Student: Let's begin with the target, UPF0125 protein SALB1_3432 from an unclassified Salinisphaera. Its sequence is: MKQVDVVFALPGRCWRESVRIQAHATAAQVANASGLDAVCRAETGQAPSAYGVYGRKIGGEQVIADGQRLELYRPLTADPRERRRRRAGTDGAAPTA

Student: The binder is a nanobody, and the starting sequence is: QVQLVESGGGLVQAGGTLKLSCAASGSISSLINVAWYRQAPGKQRELVASISIFGSIDYADSVKGRFTISKDNAENTLYLRMNSLKPEDTAVYYCKALSLSGGELTTYWGQGTQVTVSS

In silico complex, binder last:
Amino acid sequence: MKQVDVVFALPGRCWRESVRIQAHATAAQVANASGLDAVCRAETGQAPSAYGVYGRKIGGEQVIADGQRLELYRPLTADPRERRRRRAGTDGAAPTA
Amino acid sequence: QVQLVESGGGLVQAGGTLKLSCAASGSISSLINVAWYRQAPGKQRELVASISIFGSIDYADSVKGRFTISKDNAENTLYLRMNSLKPEDTAVYYCKALSLSGGELTTYWGQGTQVTVSS
């Protein structure tokens, strides 16, 4: 068993969850178990663009060590440049520049 | 507020089958991830299986090929079908749900159902 923290951030919003899971669980398995993959899909309409540990991108098949923090990177369509074209308060339009 | 109630636990012989149910009620439209966890005596609670509202499913390696998680959105019920049960599957099984509402995540746990597998 291991304990992994998972984080997902959008501009002005951040979600954090902790997961206790089997020791050989991969980044993809941890992300799904945390529920933050589903948060990303619900908030942006797309899956995370990448996973990371300590600011470094990793593959979804990489095993996450006990006590590490898994980072879910926002979808490319949530790029800050695309976001500027959409103002806060508009109905659920997909993130664009 | 979400209420989770597990049922279907019991005593079964090794090699047997059980089907656990977790009935969800209350403000359930915001649920985005549901899972089964278990806690054996003297051990910490561990993930058994999970499913997201987008269809992503994961299993602990110790149960792959023997256990099947599923859900029925019309009945608001999460299931765990457990085949080929072993004594080491003996544990209290818990239902867990994550709710996302207005950007806020909330975790709900059921009270658990005992599964005992005799040799």
């Amino acid at each position: 068993m291991k304990q992994v923290d998972v984080v997902f951030a959008l501009p002005g919003r951040c979600w954090r969850e902790s997961v206790r899971i089997q020791a050989h669980a991969t980044a993809a398995q941890v992300a799904n178990a945390s529920g933050l993959d589903a948060v990303c899909r619900a908030e942006t309409g797309q899956a995370p663009s990448a996973y990371g540990v300590y600011g470094r991108k990793i593959g979804g098949e990489q095993v996450i060590a006990d006590g590490q923090r898994l980072e879910l990177y926002r979808p490319l369509t949530a790029d800050p440049r695309e976001r500027r074209r959409r103002r806060a308060g508009t109905d659920g339009a997909a993130p664009t520049a | 507020q979400v209420q989770l109630v597990e049922s279907g636990g019991g005593l079964v012989q090794a090699g047997g089958t059980l089907k656990l149910s977790c009935a969800a009620s209350g403000s359930i439209s915001s649920l985005i991830n549901v899972a089964w966890y278990r806690q054996a005596p003297g051990k910490q609670r561990e993930l058994v299986a999970s499913i997201s509202i987008f269809g992503s499913i994961d299993y602990a390696d110790s149960v792959k090929g023997r256990f099947t998680i599923s859900k029925d959105n019309a009945e608001n019920t999460l299931y765990l079908r457990m085949n080929s049960l072993k004594p080491e599957d003996t544990a209290v099984y818990y239902c867990k749900a994550l709710s996302l509402s207005g950007g806020e995540l909330t975790t709900y746990w059921g009270q658990g159902t005992q599964v005992t597998v005799s040799s």

Tutor: Both chains are numbered sequentially from their first residue, so the nanobody numbers don't follow an antibody scheme. Every structure here, and every verdict on binding, is computed from models; no experiment has tested any of it.

Student: How does the starting design sit on the target?

Tutor: It covers a helical stretch of the target and the strands beside it. From CDR1, the binder's Ile32 rests against Ala38 and Val39 of the target, while Asn33 hydrogen-bonds to the backbone of Asn32 and touches Gly35. In CDR2, Phe54 lies on Ala38 and Arg41, and Asp58 contacts Gln29 and Asn32, with a hydrogen bond to Asn32. In CDR3, Leu100 meets Val39 and Glu43, Leu105 meets Trp15, Glu17 and Val39, and the backbone of Gly103 hydrogen-bonds to Trp15. Framework residues help at the edge: Gln44 reaches Arg20, Glu46 reaches Met1, Leu47 reaches Ile21, and Asp61 hydrogen-bonds to His24.

Student: The first replacement is in CDR1, Ile32Tyr. What does a larger, aromatic side chain do there?

Tutor: Predicted binding is about the same, so the starting design remains the template. Ile32 touches Ala38 and Val39; Tyr32 keeps only Ala38, and the whole pose shifts. Neighbouring Asn33 gains hydrogen bonds to the target's Asn32 and Asp37, but Glu46 loses Met1 and Phe54 loses Ala38. These gains and losses may roughly cancel.

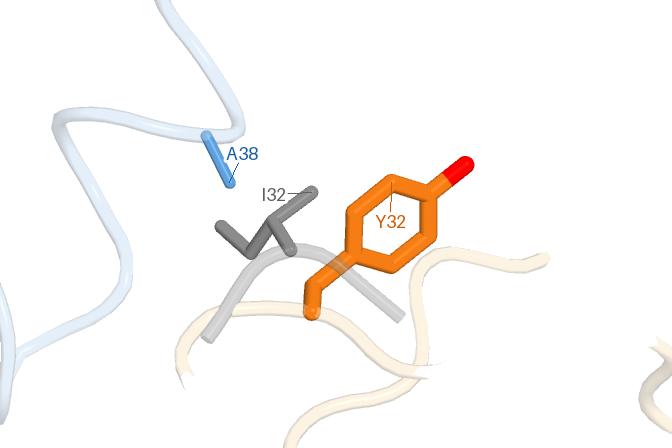
Close-up of Ile32Tyr, with the old side chain in gray, the new one in orange and the target's Ala38 in blue; the old binder is laid onto the new pose. These views use one predicted model apiece and draw its polar contacts as dashes; the text goes by what most predictions agree on, which may be fewer bonds.

Student: Next is Phe54Tyr in CDR2, which adds just a hydroxyl to the ring.

Tutor: This design is a better predicted binder, and it becomes the template. Phe54 rests on Ala38 and Arg41. Tyr54 keeps both contacts, and its side chain adds a hydrogen bond to the backbone of Ala42. The likely reason is that the hydroxyl supplies polarity without giving up the ring. The backbone of Gly103 also picks up a hydrogen bond to Arg13.

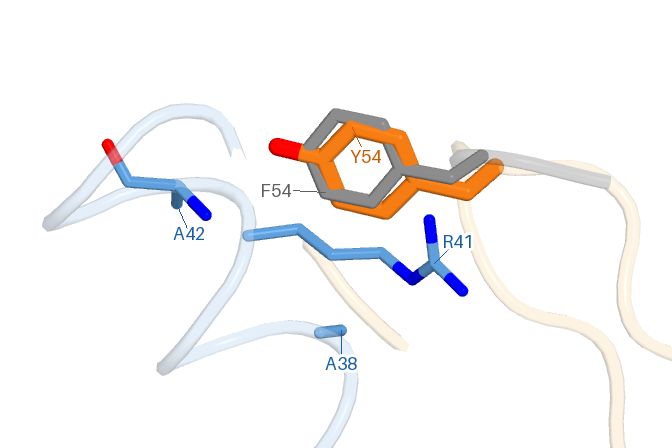
Close-up of Phe54Tyr beside the target's Ala38, Arg41 and Ala42.

Student: In CDR3, the replacement Gly103Phe puts a big aromatic side chain where there was none.

Tutor: Predicted binding is much weaker, and the template stays. Gly103 has no side chain, and its backbone hydrogen-bonds to Arg13 and Trp15 in the target. With Phe103 the model can't settle on a reliable placement for this residue, so no new contact can be read from it. Bulk is the probable problem.

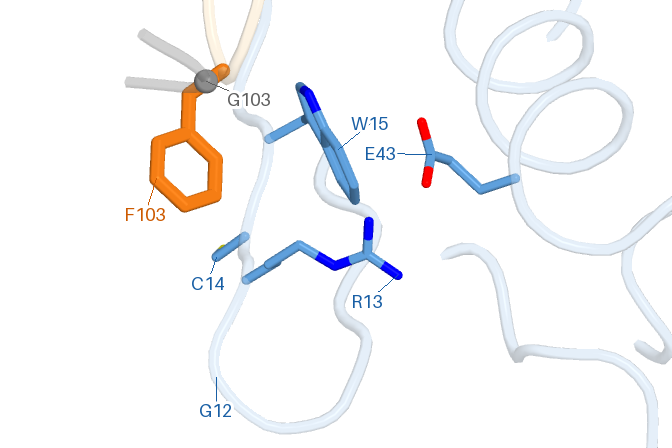
Close-up of Gly103Phe near the target's Gly12, Arg13, Cys14, Trp15 and Glu43.

Student: What about Gly103Asn, a smaller and polar side chain at the same position?

Tutor: It is a poorer predicted binder, so Gly103 is kept. The backbone hydrogen bonds to Arg13 and Trp15 give way to a single side-chain hydrogen bond to Arg13. The pose shifts too: Asn33 loses its hydrogen bond to the backbone of the target's Asn32, and Gln44 loses the one to Arg20. Ile32 and Leu98 find new neighbours in Ala42 and Gly35, but apparently not enough to compensate.

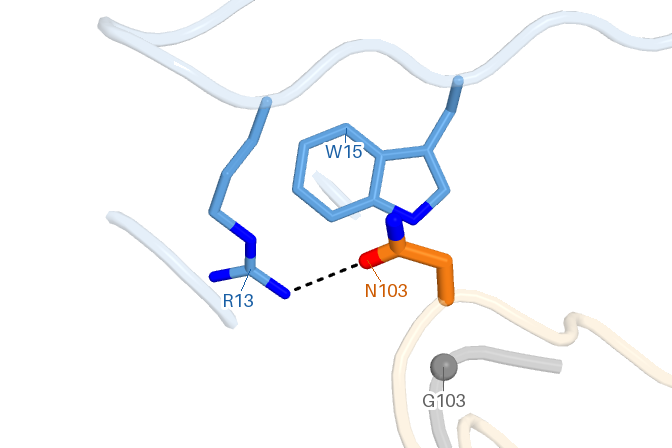
Close-up of Gly103Asn near the target's Arg13 and Trp15, with the old binder laid onto the new pose.

Student: Now two replacements come together: Asp58Asn in CDR2 and Leu100Asn in CDR3.

Tutor: The modelled interaction gets much weaker, and neither replacement is carried forward. In the template, Asp58 has only faint contact with Gln29, Asn32 and Ala33, while Leu100 sits firmly against Val39 and Glu43. Neither asparagine is placed reliably. Trading greasy Leu100 for a polar side chain beside Val39 may well hurt, but this design can't separate the two effects.

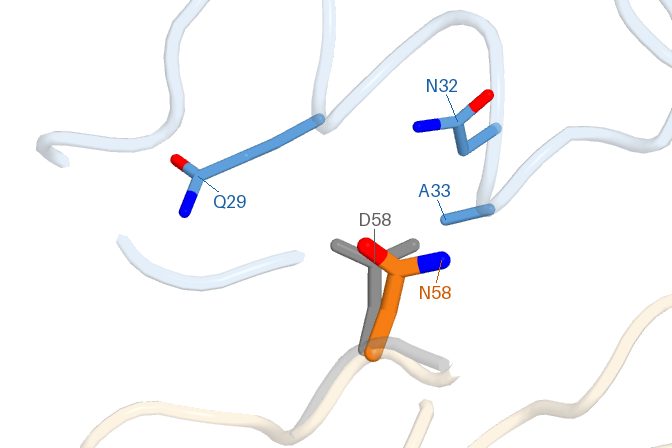
Close-up of Asp58Asn near the target's Gln29, Asn32 and Ala33, with the variant laid onto the earlier design's pose.

Student: Leu105Met swaps one nonpolar CDR3 side chain for another. Does that matter?

Tutor: It does: this is a poorer predicted binder, and the template is unchanged. Leu105 touches Trp15, Glu17 and Val39. Met105 keeps the first two but trades Val39 for Leu36. Tyr54 gains contact with Ala42, while the backbone of Gly103 loses its hydrogen bond to Arg13. That loss may contribute, since the nonpolar character at 105 is preserved.

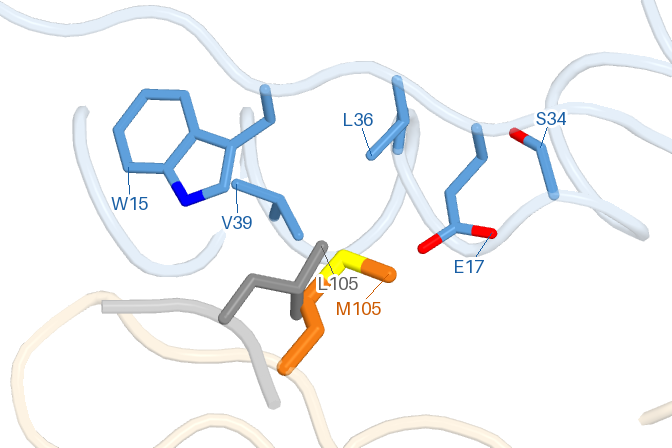
Close-up of Leu105Met near the target's Trp15, Glu17, Ser34, Leu36 and Val39.

Student: Another pair: Ile32Leu in CDR1 with Ser50Tyr in CDR2.

Tutor: Predicted binding is weaker, so both are dropped. Leu32 touches Ala38 and Val39 just as Ile32 does. Tyr50 makes more contact than Ser50, resting against Asn32 and Ala33 where the serine only grazes Ala33. Yet Tyr54 loses both Ala38 and its hydrogen bond to the backbone of Ala42. Losing those contacts is a plausible cost, though which replacement brings it about remains open.

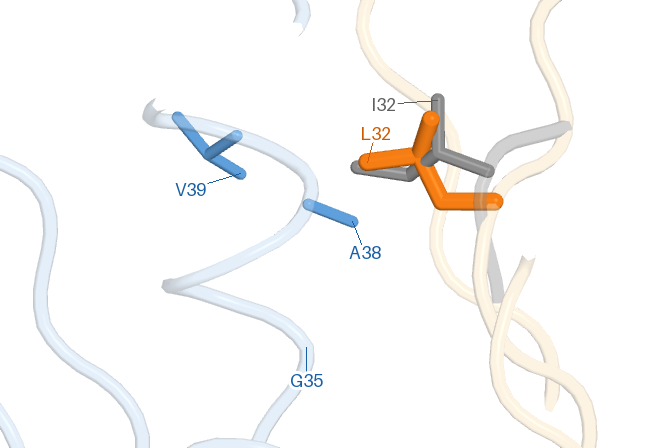
Close-up of Ile32Leu near the target's Gly35, Ala38 and Val39.

Student: Asn33Phe is next, also in CDR1. It gives up a polar side chain that hydrogen-bonds to the target.

Tutor: This design is a much better predicted binder and becomes the new template, now carrying Phe33 and Tyr54. Asn33 hydrogen-bonds to the backbone of the target's Asn32 and touches Gly35. Phe33 gives up that bond and spreads over Ala33, Ser34 and Gly35. A large nonpolar ring probably suits these small residues better. Elsewhere, Lys96 forms a salt bridge with Glu17 and Leu98 reaches Gly35, although Gly103 loses its hydrogen bond to Arg13.

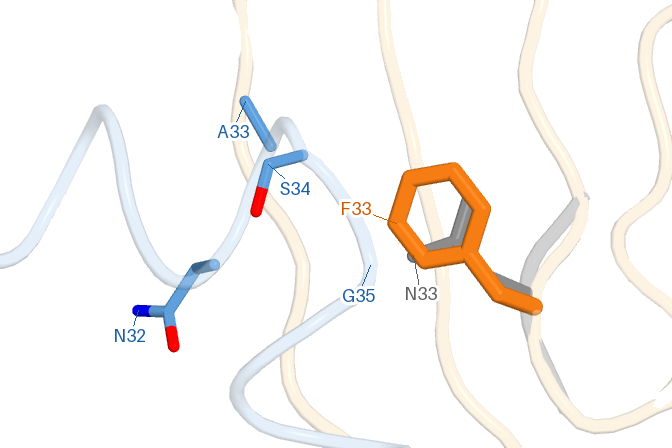
Close-up of Asn33Phe near the target's Asn32, Ala33, Ser34 and Gly35.

Student: With that template, Leu100Met tries a longer nonpolar side chain in CDR3.

Tutor: It is a poorer predicted binder, and Leu100 stays. Leu100 rests against Val39 and Glu43; Met100 keeps both and adds Trp15. On contacts alone it should look at least as good, so they don't explain the result.

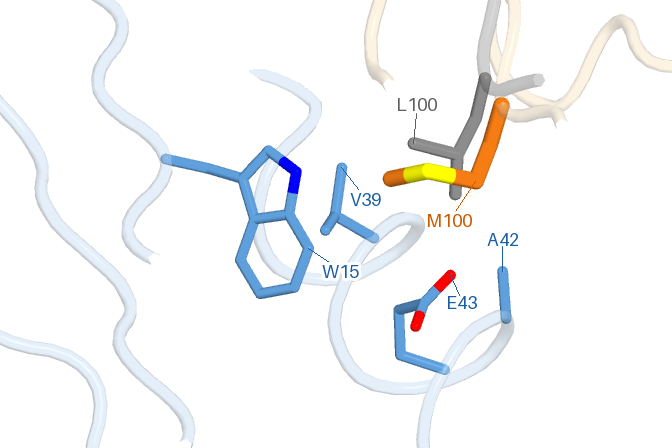
Close-up of Leu100Met near the target's Trp15, Val39, Ala42 and Glu43.

Student: Position 103 comes up again, this time with Gly103Val.

Tutor: The modelled interaction gets much weaker, and the template keeps its glycine. Val103 retains the backbone hydrogen bond to Trp15 and even adds side-chain contact with Arg13 and Trp15. The listed contacts therefore don't account for the drop. Still, phenylalanine, asparagine and valine all do worse here, which suggests that the site has little tolerance for a side chain.

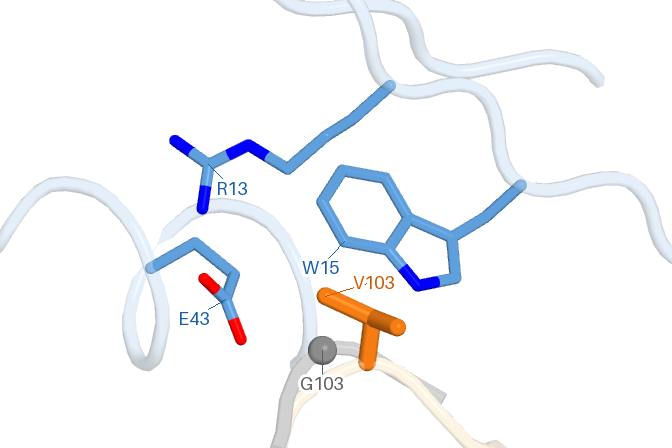
Close-up of Gly103Val near the target's Arg13, Trp15 and Glu43.

Student: Ser50Ala in CDR2 removes only a hydroxyl. Is that noticeable?

Tutor: Yes, predicted binding is weaker, and Ser50 remains. The serine has only marginal contact with the target's Asn32 and Ala33, and Ala50 has no lasting contact at all. Losing a small polar group near Asn32 may matter, but the evidence is thin.

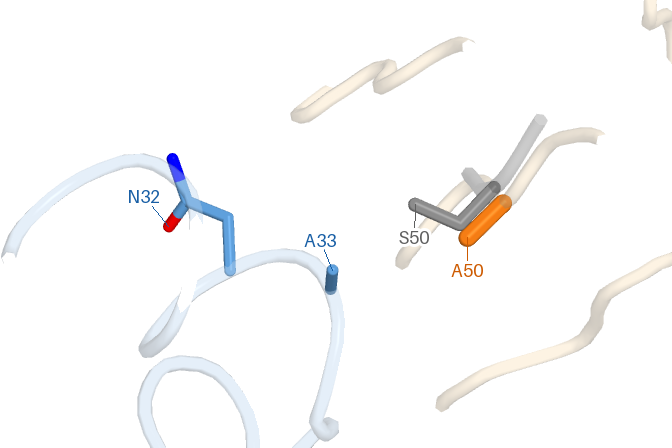
Close-up of Ser50Ala near the target's Asn32 and Ala33.

Student: Ser56Arg, also in CDR2, brings in a long, positively charged side chain.

Tutor: This is a poorer predicted binder, so it isn't kept. Ser56 merely brushes Asn32. Arg56 comes close to the target's Arg41, and repulsion between the two positive charges is a sensible explanation.

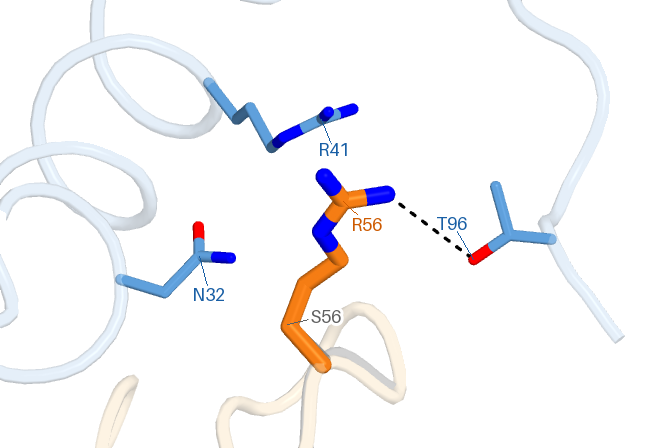
Close-up of Ser56Arg near the target's Asn32, Arg41 and Thr96.

Student: Tyr54Gln returns to position 54, with a side chain that can still hydrogen-bond but has no ring.

Tutor: Predicted binding is weaker, and Tyr54 is retained. The tyrosine lies against Ala38, Arg41 and Ala42 and hydrogen-bonds to the backbone of Ala42. Gln54 still touches Ala38 and Arg41, but its hydrogen bond moves to the backbone of Ala38 and contact with Ala42 disappears. Probably the ring's broad surface is missed, even though a hydrogen bond survives.

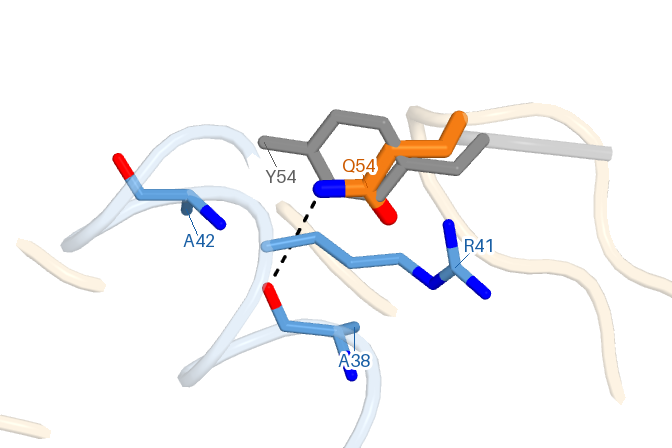
Close-up of Tyr54Gln near the target's Ala38, Arg41 and Ala42.

Student: Then a CDR2 pair: Ser52Asn together with Asp58Phe.

Tutor: Together they make a better predicted binder, and both enter the template. Ser52 only skims Ala38, whereas Asn52 rests firmly against it. Asp58 has faint contact with Gln29, Asn32 and Ala33; Phe58 settles among Ile21, Gln22, Gln29 and Ala33. Asp61 also gains a hydrogen bond to Gln22. Swapping a charged side chain for a ring beside Ile21 and Ala33 is a reasonable source of improvement, but the two replacements are never tested apart.

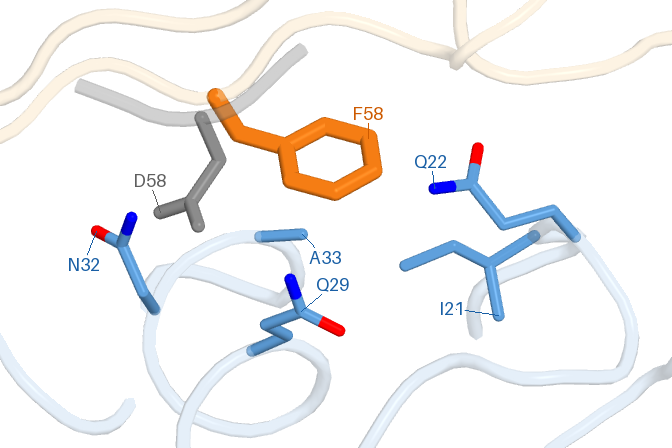
Close-up of Asp58Phe near the target's Ile21, Gln22, Gln29, Asn32 and Ala33.

Student: The next design combines Tyr54Asp in CDR2 with Leu105Tyr in CDR3.

Tutor: It is a much poorer predicted binder, and the template stands. Asp54 forms a salt bridge with Arg41, but it lies near the target's Asp37, a like charge, and loses Ala38 and the hydrogen bond to the backbone of Ala42. Tyr105 keeps Trp15 and Val39 and swaps Glu17 for Glu43, with a hydrogen bond there. Meanwhile, Leu100 loses both Val39 and Glu43, and Leu98 loses Glu17. The lost nonpolar contact may outweigh the new polar links, though the blame can't be divided.

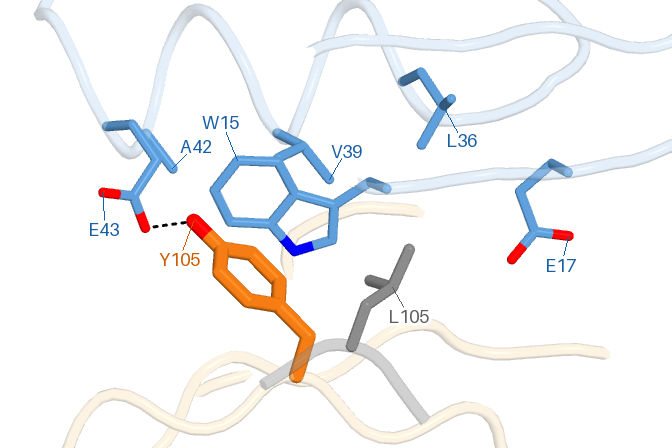
Close-up of Leu105Tyr near the target's Trp15, Glu17, Leu36, Val39, Ala42 and Glu43.

Student: Glu104Asp, in CDR3, keeps the negative charge but shortens the side chain.

Tutor: Predicted binding is essentially unchanged, so the template keeps Glu104. The glutamate only grazes Arg13, and Asp104 has no steady contact with the target. With so little contact to lose, a small effect is unsurprising.

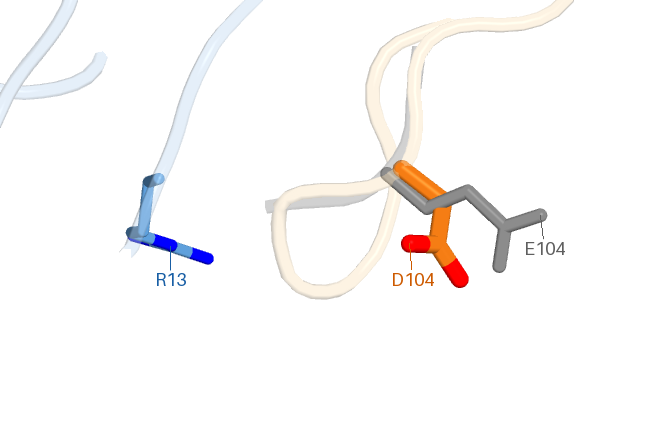
Close-up of Glu104Asp near the target's Arg13.

Student: Last is a pair, Asn52Ile in CDR2 and Leu105Phe in CDR3.

Tutor: The modelled interaction gets much weaker, and neither is adopted. Asn52 rests against Ala38, and Leu105 against Trp15, Glu17 and Val39. Neither new side chain gets a dependable position in the model, so the contacts can't show which one does the harm.

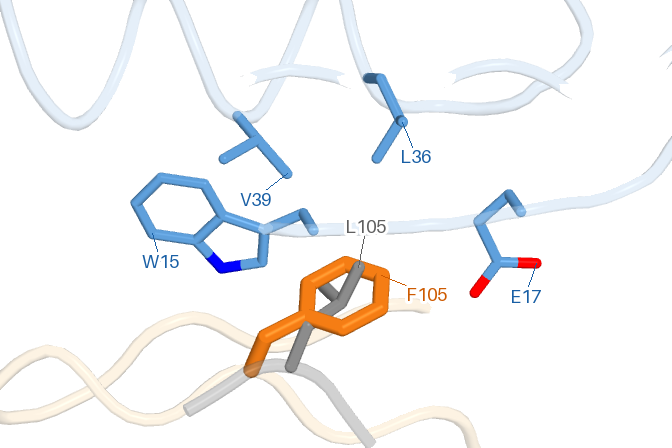
Close-up of Leu105Phe near the target's Trp15, Glu17, Leu36 and Val39.

Student: So which design finishes on top?

Tutor: The one with four replacements relative to the start: Asn33Phe, Ser52Asn, Phe54Tyr and Asp58Phe. It is a much better predicted binder than the starting design, and its interface is modelled with confidence. Its sequence is: QVQLVESGGGLVQAGGTLKLSCAASGSISSLIFVAWYRQAPGKQRELVASINIYGSIFYADSVKGRFTISKDNAENTLYLRMNSLKPEDTAVYYCKALSLSGGELTTYWGQGTQVTVSS

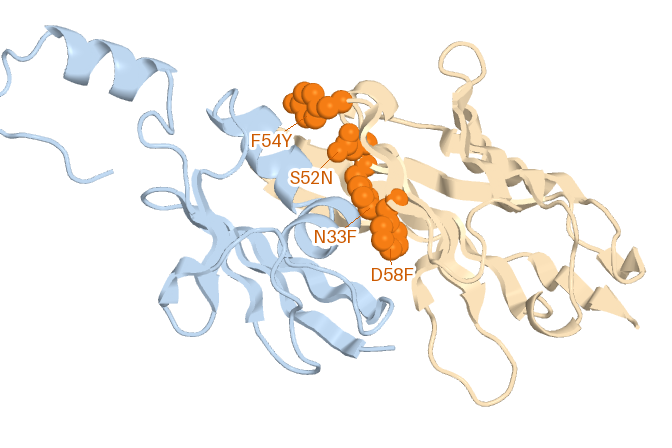
The whole final complex, with the target in pale blue, the binder in pale orange and the side chains that differ from the start as orange spheres.

Student: What does this target seem to want from a binder?

Tutor: The predictions favor a largely nonpolar surface with a few well-placed polar contacts. At position 33 they favor a broad aromatic side chain over the target's Ala33, Ser34 and Gly35; this is the clearest single gain. At 54 they favor tyrosine, which pairs a ring with a hydrogen bond to the backbone of Ala42. Phenylalanine lacks that bond, and glutamine lacks the ring. Phe58 beside Ile21 and Ala33 looks favorable together with Asn52, but their shares are unknown.

Student: And in CDR3?

Tutor: Leucine is favored at 100 and 105, around Val39 and Trp15. Even methionine does worse at either position, and the polar or aromatic alternatives fail only in pairs, so their own effects are less certain. Position 103 favors glycine, whose backbone can hydrogen-bond to Arg13 and Trp15. Lys96 pairs with Glu17 in the final model, though no replacement tests it.

Student: What should a designer avoid?

Tutor: The predictions advise against side chains at 103, extra positive charge at 56 near Arg41, and trimming Ser50 to alanine. Positions 32 and 104 look more forgiving, since Ile32Tyr and Glu104Asp change little. And a longer list of contacts is no guarantee: Leu100Met and Gly103Val both add some, yet both are predicted to bind less well.